# Nanobody recognition of an EthD domain

The target is an EthD domain-containing protein from Actinomycetes: MYDIVVIYRRPADPGAFDRYYRETHVPLVLAIPELVEFIWNKVDSTDPDAPYVIARLTYPDAETAGRASNSPEGLTCSADVANFGQAGSVAYGSERQPVAGR

The starting binder is a 125-residue nanobody: EVQLVESGGGLVQPGGSLRLSCAASGVTSDTYVMGWFRQAPGKGREFVATHERDGNTYRTNYADSVKGRFTISRDNAGNSVYLQMNSLRAEDTAVYYCLFRQSPKDNPFAPTEYWGQGTQVTVSS

Predicted complex (target, then binder):
């Protein structure tokens, strides 16, 4: 499994961010081909310099994540970030390192 | 930084043709996507067509609504793309935006995206 992690900085209007993200951005992400899993977490911090939202997109492997990111649906999601992520964001690809046992 | 210059929009009758151009300057990679999105009033930006370059490998994609009518192509010598739009319909009326997106080798999932200023295409009698 391969994860793309997107980290959003705290927006000027968190309520507007949450509404747009949930109502508009999430459906666009779910249209991305070969996406295995998508979650978004609101960071539990009051520090204004802390990240606001951390999203994770899971793909089967890095090659698939790359193709999906350059697909029409992936490009549409990237373009949509301008509508809610004006405070800034950063993304990293990461190879999942499974831990044996529970 | 990368700069994009769009041209070729205008007013045209249904069934007519237009050719859009987008020239990129300041390009530093041979791995990138160029293409076109469009935005009608009160709507979000809609994918139209892309031309992906990965070294010497090229791929094109089209929205279903434009397949067979629009053709994206590139300048062999430069970093320009063209959108030939044939058989235009009223629903093609929008501002067309050029996209340039490149991913650095050291972080392919942190792309830099550049958008043109937009060029108006109006299809009306």
């Amino acid at each position: 499994m391969y994860d793309i992690v997107v980290i959003y900085r705290r927006p000027a209007d968190p309520g507007a961010f949450d509404r747009y993200y949930r109502e508009t951005h999430v459906p666009l992400v779910l249209a991305i081909p070969e996406l295995v899993e998508f979650i978004w977490n609101k960071v539990d911090s009051t520090d204004p310099d802390a990240p606001y939202v951390i999203a994770r997109l899971t793909y089967p492997d890095a090659e698939t994540a790359g193709r999906a990111s350059n697909s029409p649906e992936g490009l549409t999601c990237s373009a949509d970030v301008a509508n809610f992520g004006q405070a800034g964001s950063v993304a990293y690809g990461s190879e999942r390192q499974p831990v044996a046992g529970r | 930084e990368v700069q994009l210059v769009e041209s070729g929009g205008g007013l045209v009758q249904p069934g007519g043709s237009l050719r859009l151009s987008c020239a990129a300057s300041g390009v530093t990679s041979d791995t990138y996507v160029m293409g076109w999105f469009r935005q009608a009033p009160g709507k979000g930006r809609e994918f139209v067509a892309t031309h992906e370059r990965d070294g010497n490998t090229y791929r094109t994609n089209y929205a279903d609504s434009v397949k067979g009518r629009f053709t994206i192509s590139r300048d062999n010598a430069g970093n320009s793309v063209y959108l030939q739009m044939n058989s235009l319909r009223a629903e093609d009326t929008a501002v067309y935006y050029c996209l340039f997106r490149q991913s650095p080798k050291d972080n392919p999932f942190a792309p830099t995206e550049y958008w043109g200023q937009g060029t108006q295409v109006t299809v009306s009698s």

## The site

Residues are numbered sequentially along each chain, without an antibody numbering scheme. Every structure below, and every gain, loss or lack of change in binding, is a computed estimate rather than a measurement.

The site combines a helical surface of the target, running from A62 to A79, with strand residues Y2, I4 and S89 to G93. The nanobody's framework rests on the helical part, with F47 and N61 against target P72, F37 against T76 and W115 against A79. Target N70 meets V33 of CDR1 and forms hydrogen bonds with E52 of CDR2 and R101 of CDR3. The CDR3 loop also covers target L75 with L99 and R101, bonds to S78 through E113, and reaches the strands with N107 and F109.

Each trial swaps one or two binder residues in the incumbent, the best design so far, and is judged against it.

## Target L75 and the strand edge

Trial 1 combines T50P in CDR2 with L99M in CDR3, and predicted affinity holds level. Proline packs against target L75, which threonine only grazed, while methionine gives up most of leucine's contact with the same residue. The binder shifts, bringing its F37 and R45 onto target A79 but losing, among other contacts, the hydrogen bond from its N107 to the target's A91 backbone. Gains and losses may cancel, and neither swap is kept.

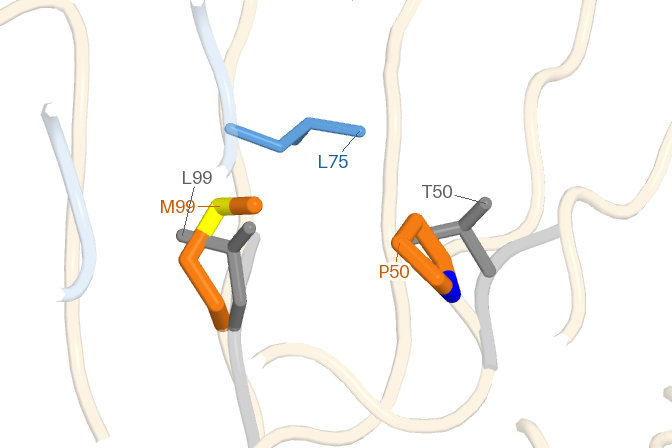
T50P and L99M near target L75, with the old binder laid onto the new pose; old side chains are gray, new ones orange and target residues blue. Dashes in these pictures mark polar contacts in a single prediction; some don't hold up in repeat predictions, and the text doesn't count them.

Trial 2 makes A110S in CDR3, and the model finds the binder about as likely to bind as before. Alanine lies at the fringe of target A91. Serine adds a hydroxyl, but the variant cannot be placed reliably enough to tell whether it finds a partner. Alanine stays.

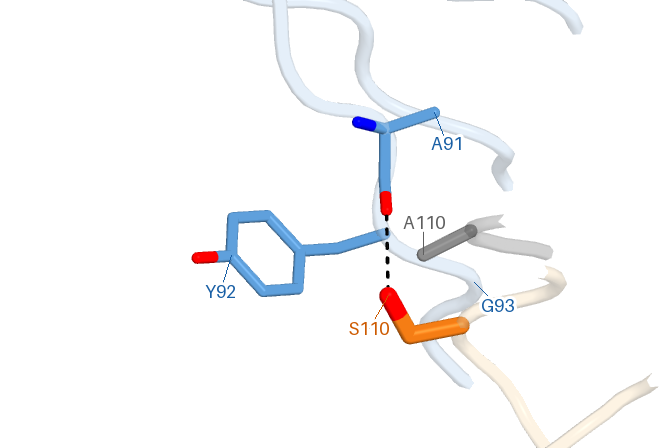
A110S beside target A91, Y92 and G93.

In trial 3, F109V is computed to be neutral. The phenylalanine ring lies between strand and helix, against target Y2, I4, A65, G66 and G93. Valine merely brushes target A91, the pose moves, and binder N107 loses its backbone hydrogen bond. The contacts do not explain why these losses cost so little. The starting design remains the incumbent.

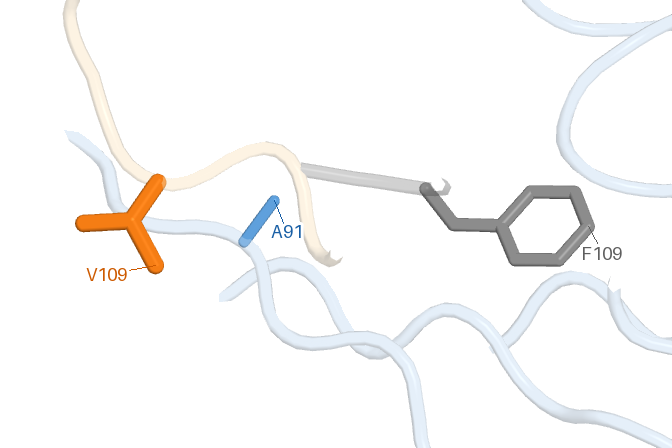
F109V near target A91, with the old binder laid onto the new pose.

## Target N70 and the groove between helix and strands

Trial 4 introduces V33I in CDR1, and predicted affinity rises. Valine packs on target N70; isoleucine, one carbon larger, keeps that contact and also reaches L75. Binder R101 gains a hydrogen bond to target S78 as well. The added carbon plausibly fills a small gap beside the exposed leucine without crowding its polar neighbors. The design with I33 becomes the incumbent.

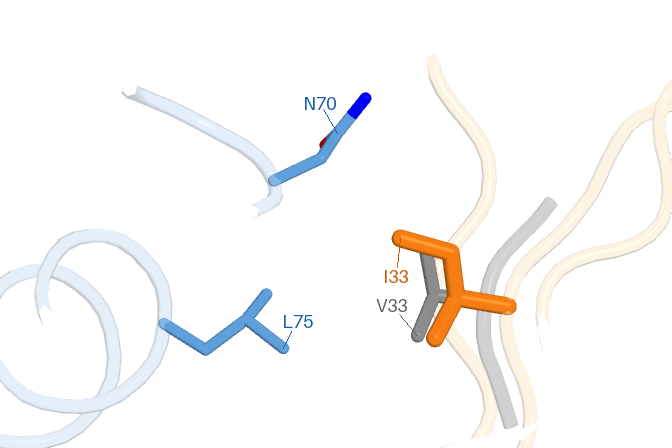
V33I with target N70 and L75.

With N107F in trial 5, the binder is less likely to bind, by the model. Asparagine bonds to the backbone of target A91, which a phenylalanine side chain cannot do. The ring packs on target I4 and S69 instead, the pose shifts, and binder F109 loses target Y2, I4 and A65. Despite new contacts from binder L99 and P104, the two rings seem to compete for one patch, so N107 is retained.

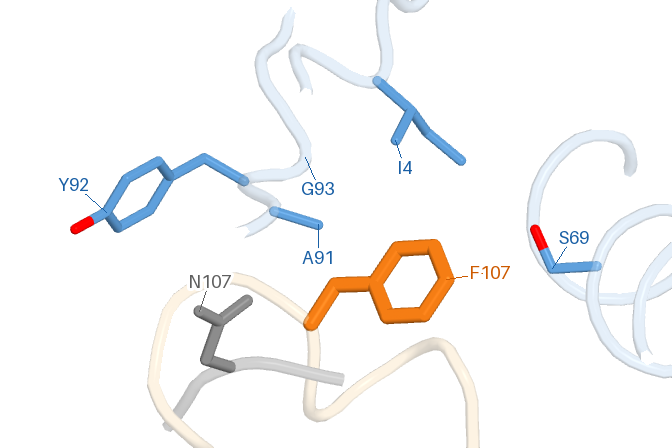
N107F among target I4, S69, A91, Y92 and G93.

Trial 6 tests F109I, which is computed to be unfavorable. Isoleucine keeps most of the ring's partners but loses target G66. A flat ring may lie better against a glycine-containing surface than a branched chain does. That reading is tentative, since valine, which loses more contact, was neutral in the starting design with a shifted pose. F109 stays.

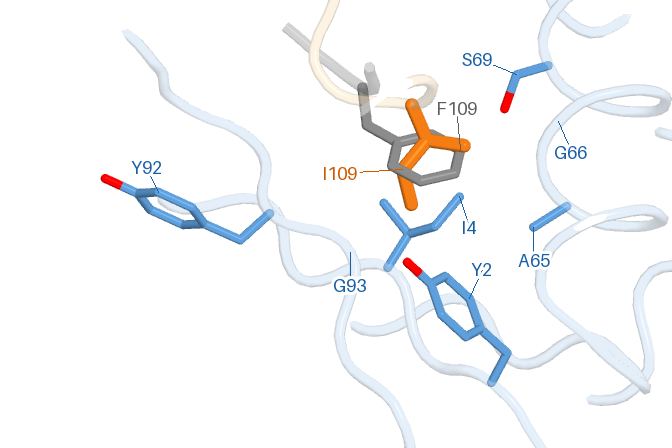
F109I with target Y2, I4, A65, G66 and G93.

Trial 7 makes I33Y, and predicted affinity falls sharply. Isoleucine fits against target N70 and L75, whereas the tyrosine variant has no dependable pose. The likely inference is that the space admits one carbon more than valine but not an aromatic ring. I33 is kept.

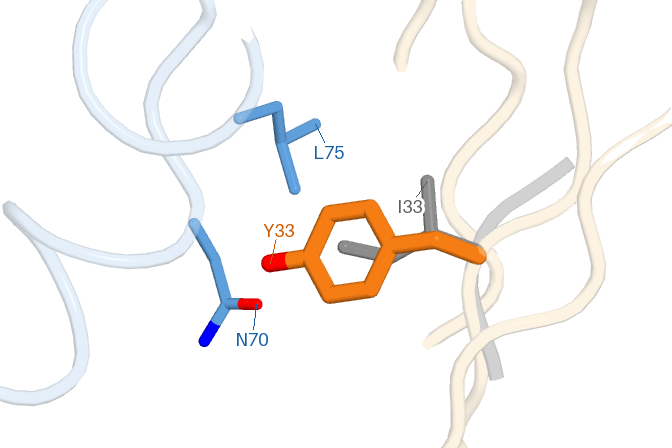
I33Y beside target N70 and L75.

## Along the helix from P72 to A79, and across to the strands

The swap in trial 8 is E113H in CDR3, and it leaves predicted affinity essentially unchanged. Histidine preserves glutamate's hydrogen bond to target S78 and adds packing on S78 and A79. Either side chain can evidently partner the serine hydroxyl, and the extra packing brings no clear benefit here. The incumbent keeps E113.

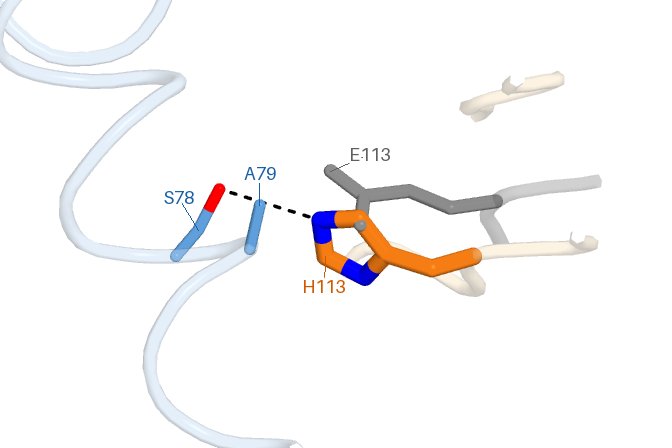
E113H with target S78 and A79.

Trial 9, A110L, makes binding less likely by the model. Alanine just reaches target A91, while the larger leucine holds no consistent contact with the target. Its nonpolar surface apparently goes unused, and it may disturb the loop beside binder F109. The swap is dropped.

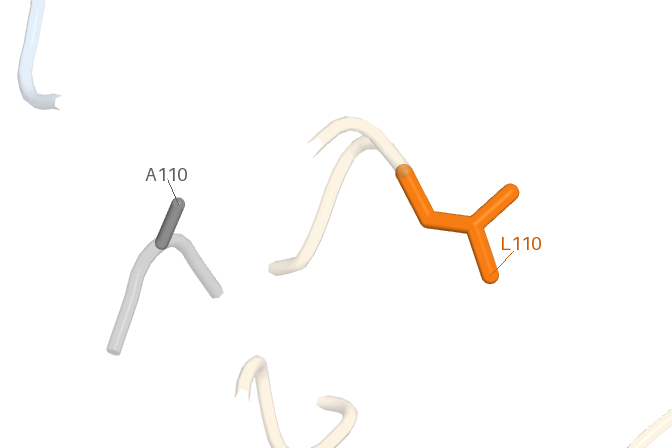
A110L, with the old binder laid onto the new pose and no target residue close enough to draw.

In trial 10, T50S is computed to be favorable. Serine, like threonine, makes only glancing contact with target L75, but the binder's framework residue F47 now packs on that leucine. Removing threonine's methyl group may give the ring room to settle, so the benefit looks indirect. S50 joins I33 in the incumbent.

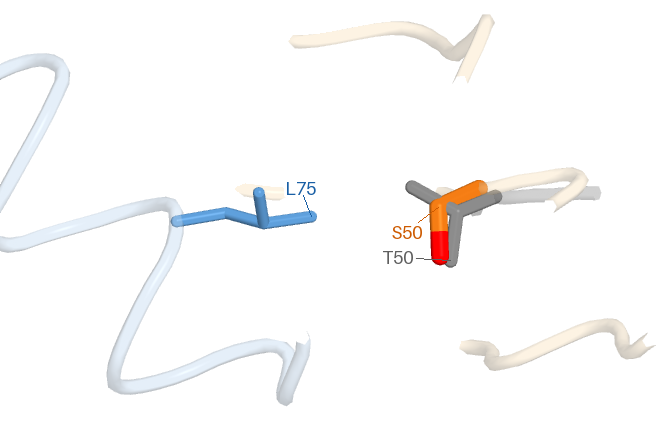
T50S near target L75.

Trial 11 pairs S50R with F109L, and the binder becomes far less likely to bind, by the model. No trustworthy pose emerges. Arginine puts a long, charged chain where serine sat at the edge of target L75, and leucine removes the ring from the groove at target Y2 and I4. Either could be responsible, and both are discarded.

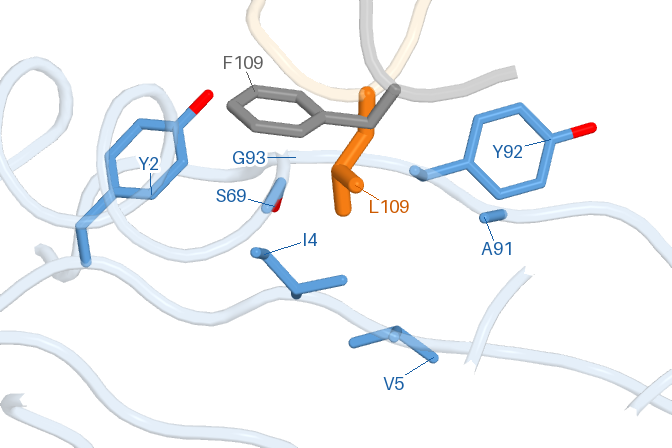
F109L with target Y2, I4, S69 and the strand from A91 to G93.

Predicted affinity drops steeply with R101Y in trial 12. Arginine bonds to the backbone of target S69 and to S78 while packing on L75. The tyrosine variant cannot be positioned with confidence. A rigid ring with one hydroxyl probably cannot replace a flexible chain that donates hydrogen bonds in several directions, and R101 remains.

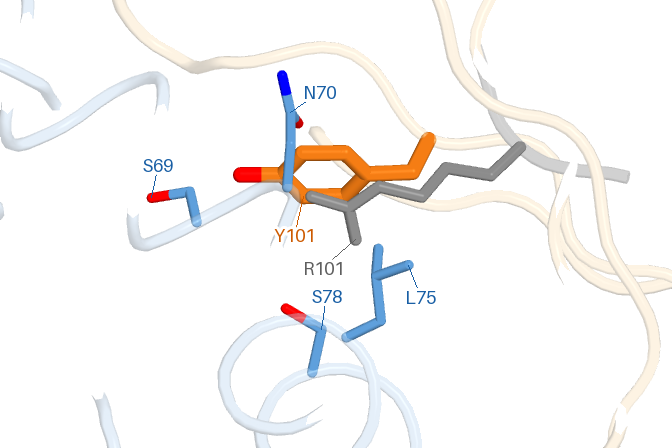
R101Y among target S69, N70, L75 and S78.

Trial 13 makes S50F, computed to be strongly unfavorable. Unlike serine, phenylalanine packs directly on target P72 and L75, but binder F47 loses its hold on L75. This fits the inference from T50S that position 50 serves best by leaving room for its neighbor. More contact at the swapped residue need not improve the whole interface, and S50 stays.

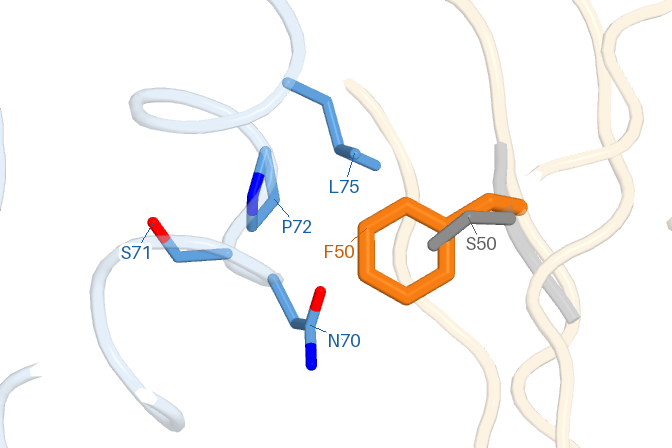
S50F with target N70, S71, P72 and L75.

Trial 14 combines R101N and A110E, and predicted affinity falls a long way. The pose is too uncertain to assign new contacts. Asparagine is probably too short to span target S69 and S78 as arginine does, while glutamate brings a negative charge near the A91 backbone. The two effects cannot be separated, and neither swap is retained.

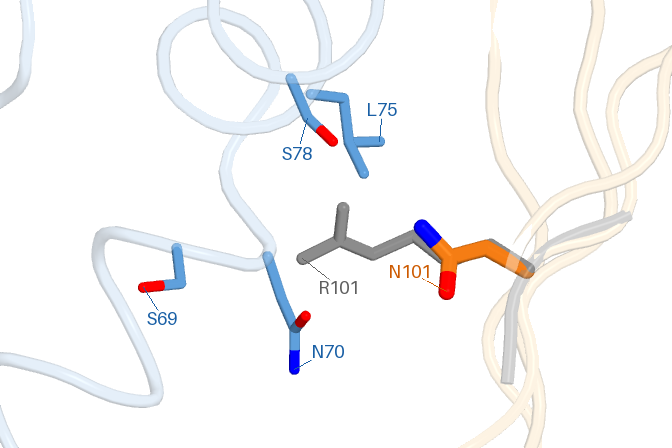
R101N near target S69, N70, L75 and S78, with the variant laid onto the earlier design's pose.

## CDR3 at target A91, S78 and A79

Trial 15 brings together A110N and E113H, and the binder is more likely to bind, by the model. Where alanine grazed target A91, asparagine bonds to its backbone and packs on V90. Histidine keeps the bond to target S78, packs on S78 and A79, and adds a bond to the A79 backbone. Elsewhere, binder E52 gains packing on target N70 and binder L99 on L75, while binder I33 leaves L75 and F37 leaves A79.

An amide is well suited to pairing with exposed strand backbone. The earlier neutral result for E113H hints that N110 matters, but that trial used a different incumbent and A110N is never tested alone. The gain belongs to the pair, and both are carried forward.

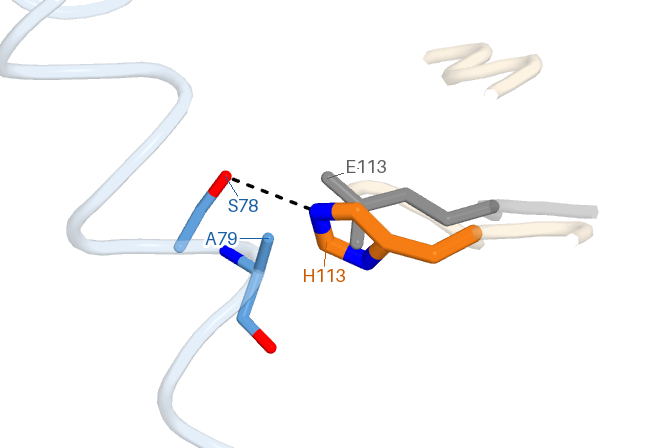
E113H with target S78 and A79.

In trial 16, D106G and H113F together are computed to be highly unfavorable. Neither aspartate nor glycine at 106 touches the target consistently. Phenylalanine packs on target L75, S78 and A79 but cannot make histidine's hydrogen bonds. Binder L99 and R101 also lose target L75, and binder N107 loses its bond to A91. Lost polar contacts and a loop loosened by glycine are both plausible causes. The incumbent stands.

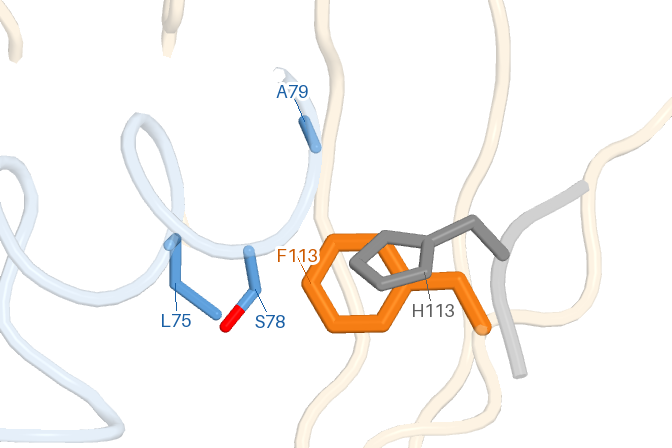
H113F with target L75, S78 and A79.

Trial 17 makes R101D, and predicted affinity falls. Aspartate still packs on target L75, but arginine's hydrogen bonds to the S69 backbone, N70 and S78 are gone. Binder I33 regains L75, while binder F47 and L99 lose it. A short carboxylate presumably lacks both the reach and the donors this site calls for, so arginine is kept.

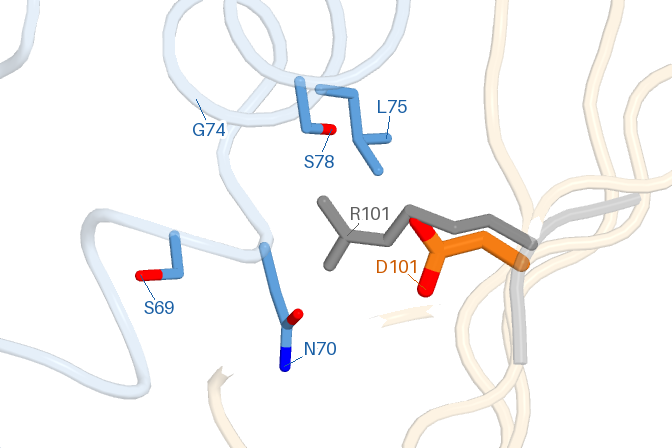
R101D among target S69, N70, G74, L75 and S78.

H113Y, in trial 18, lowers the modelled likelihood of binding. Tyrosine packs on target S78 and A79 but makes neither of histidine's hydrogen bonds, and binder R101 loses its own bonds to target S69 and S78. The larger ring appears to unsettle the polar network around the serine, which both glutamate and histidine support. H113 stays.

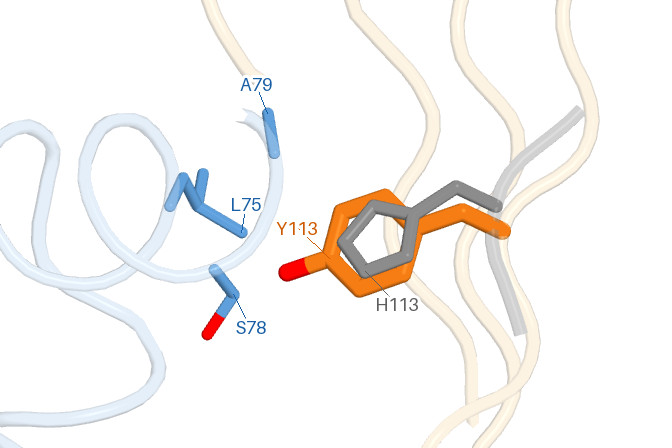
H113Y with target L75, S78 and A79.

## The complete interface

The best design is that of trial 15, carrying V33I, T50S, A110N and E113H. It is predicted to bind far better than the start, and its interface is modelled with confidence.

Its sequence is: EVQLVESGGGLVQPGGSLRLSCAASGVTSDTYIMGWFRQAPGKGREFVASHERDGNTYRTNYADSVKGRFTISRDNAGNSVYLQMNSLRAEDTAVYYCLFRQSPKDNPFNPTHYWGQGTQVTVSS

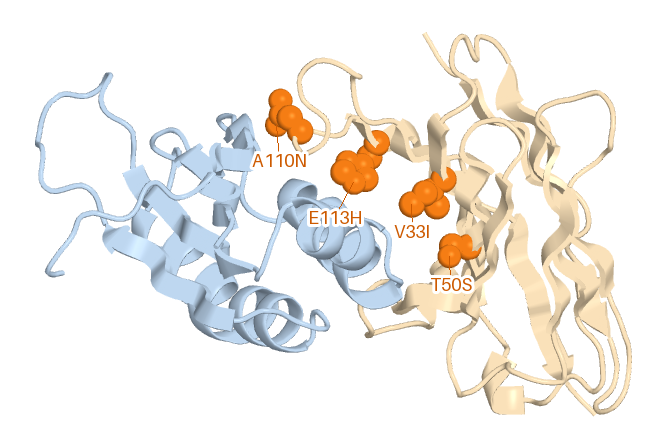
The final complex, with the target pale blue, the binder pale orange and side chains that differ from the start as orange spheres.

The predictions favor closely fitted nonpolar packing around target P72, L75, T76 and A79, supplied by binder F37, F47, L99 and W115. Beside this patch, they prefer isoleucine at binder position 33 and a small serine at 50, and strongly disfavor the aromatic rings tried at either.

Around that packing, the modelled interface favors well-placed hydrogen bonds. Binder R101 spans target S69, N70 and S78, with E52 also engaging N70, and every variant lacking the arginine fares worse. Position 113 favors a side chain that bonds to target S78, with histidine paired with N110 doing best. Along the strand, the predictions favor asparagines at binder 107 and 110 against the target's A91 backbone, and disfavor bulky nonpolar replacements. Phenylalanine remains the choice at 109 for the groove by target Y2 and I4, though the neutral valine result leaves its necessity uncertain. The computed outcomes argue against adding bulk that displaces a neighbor or sacrifices a hydrogen bond.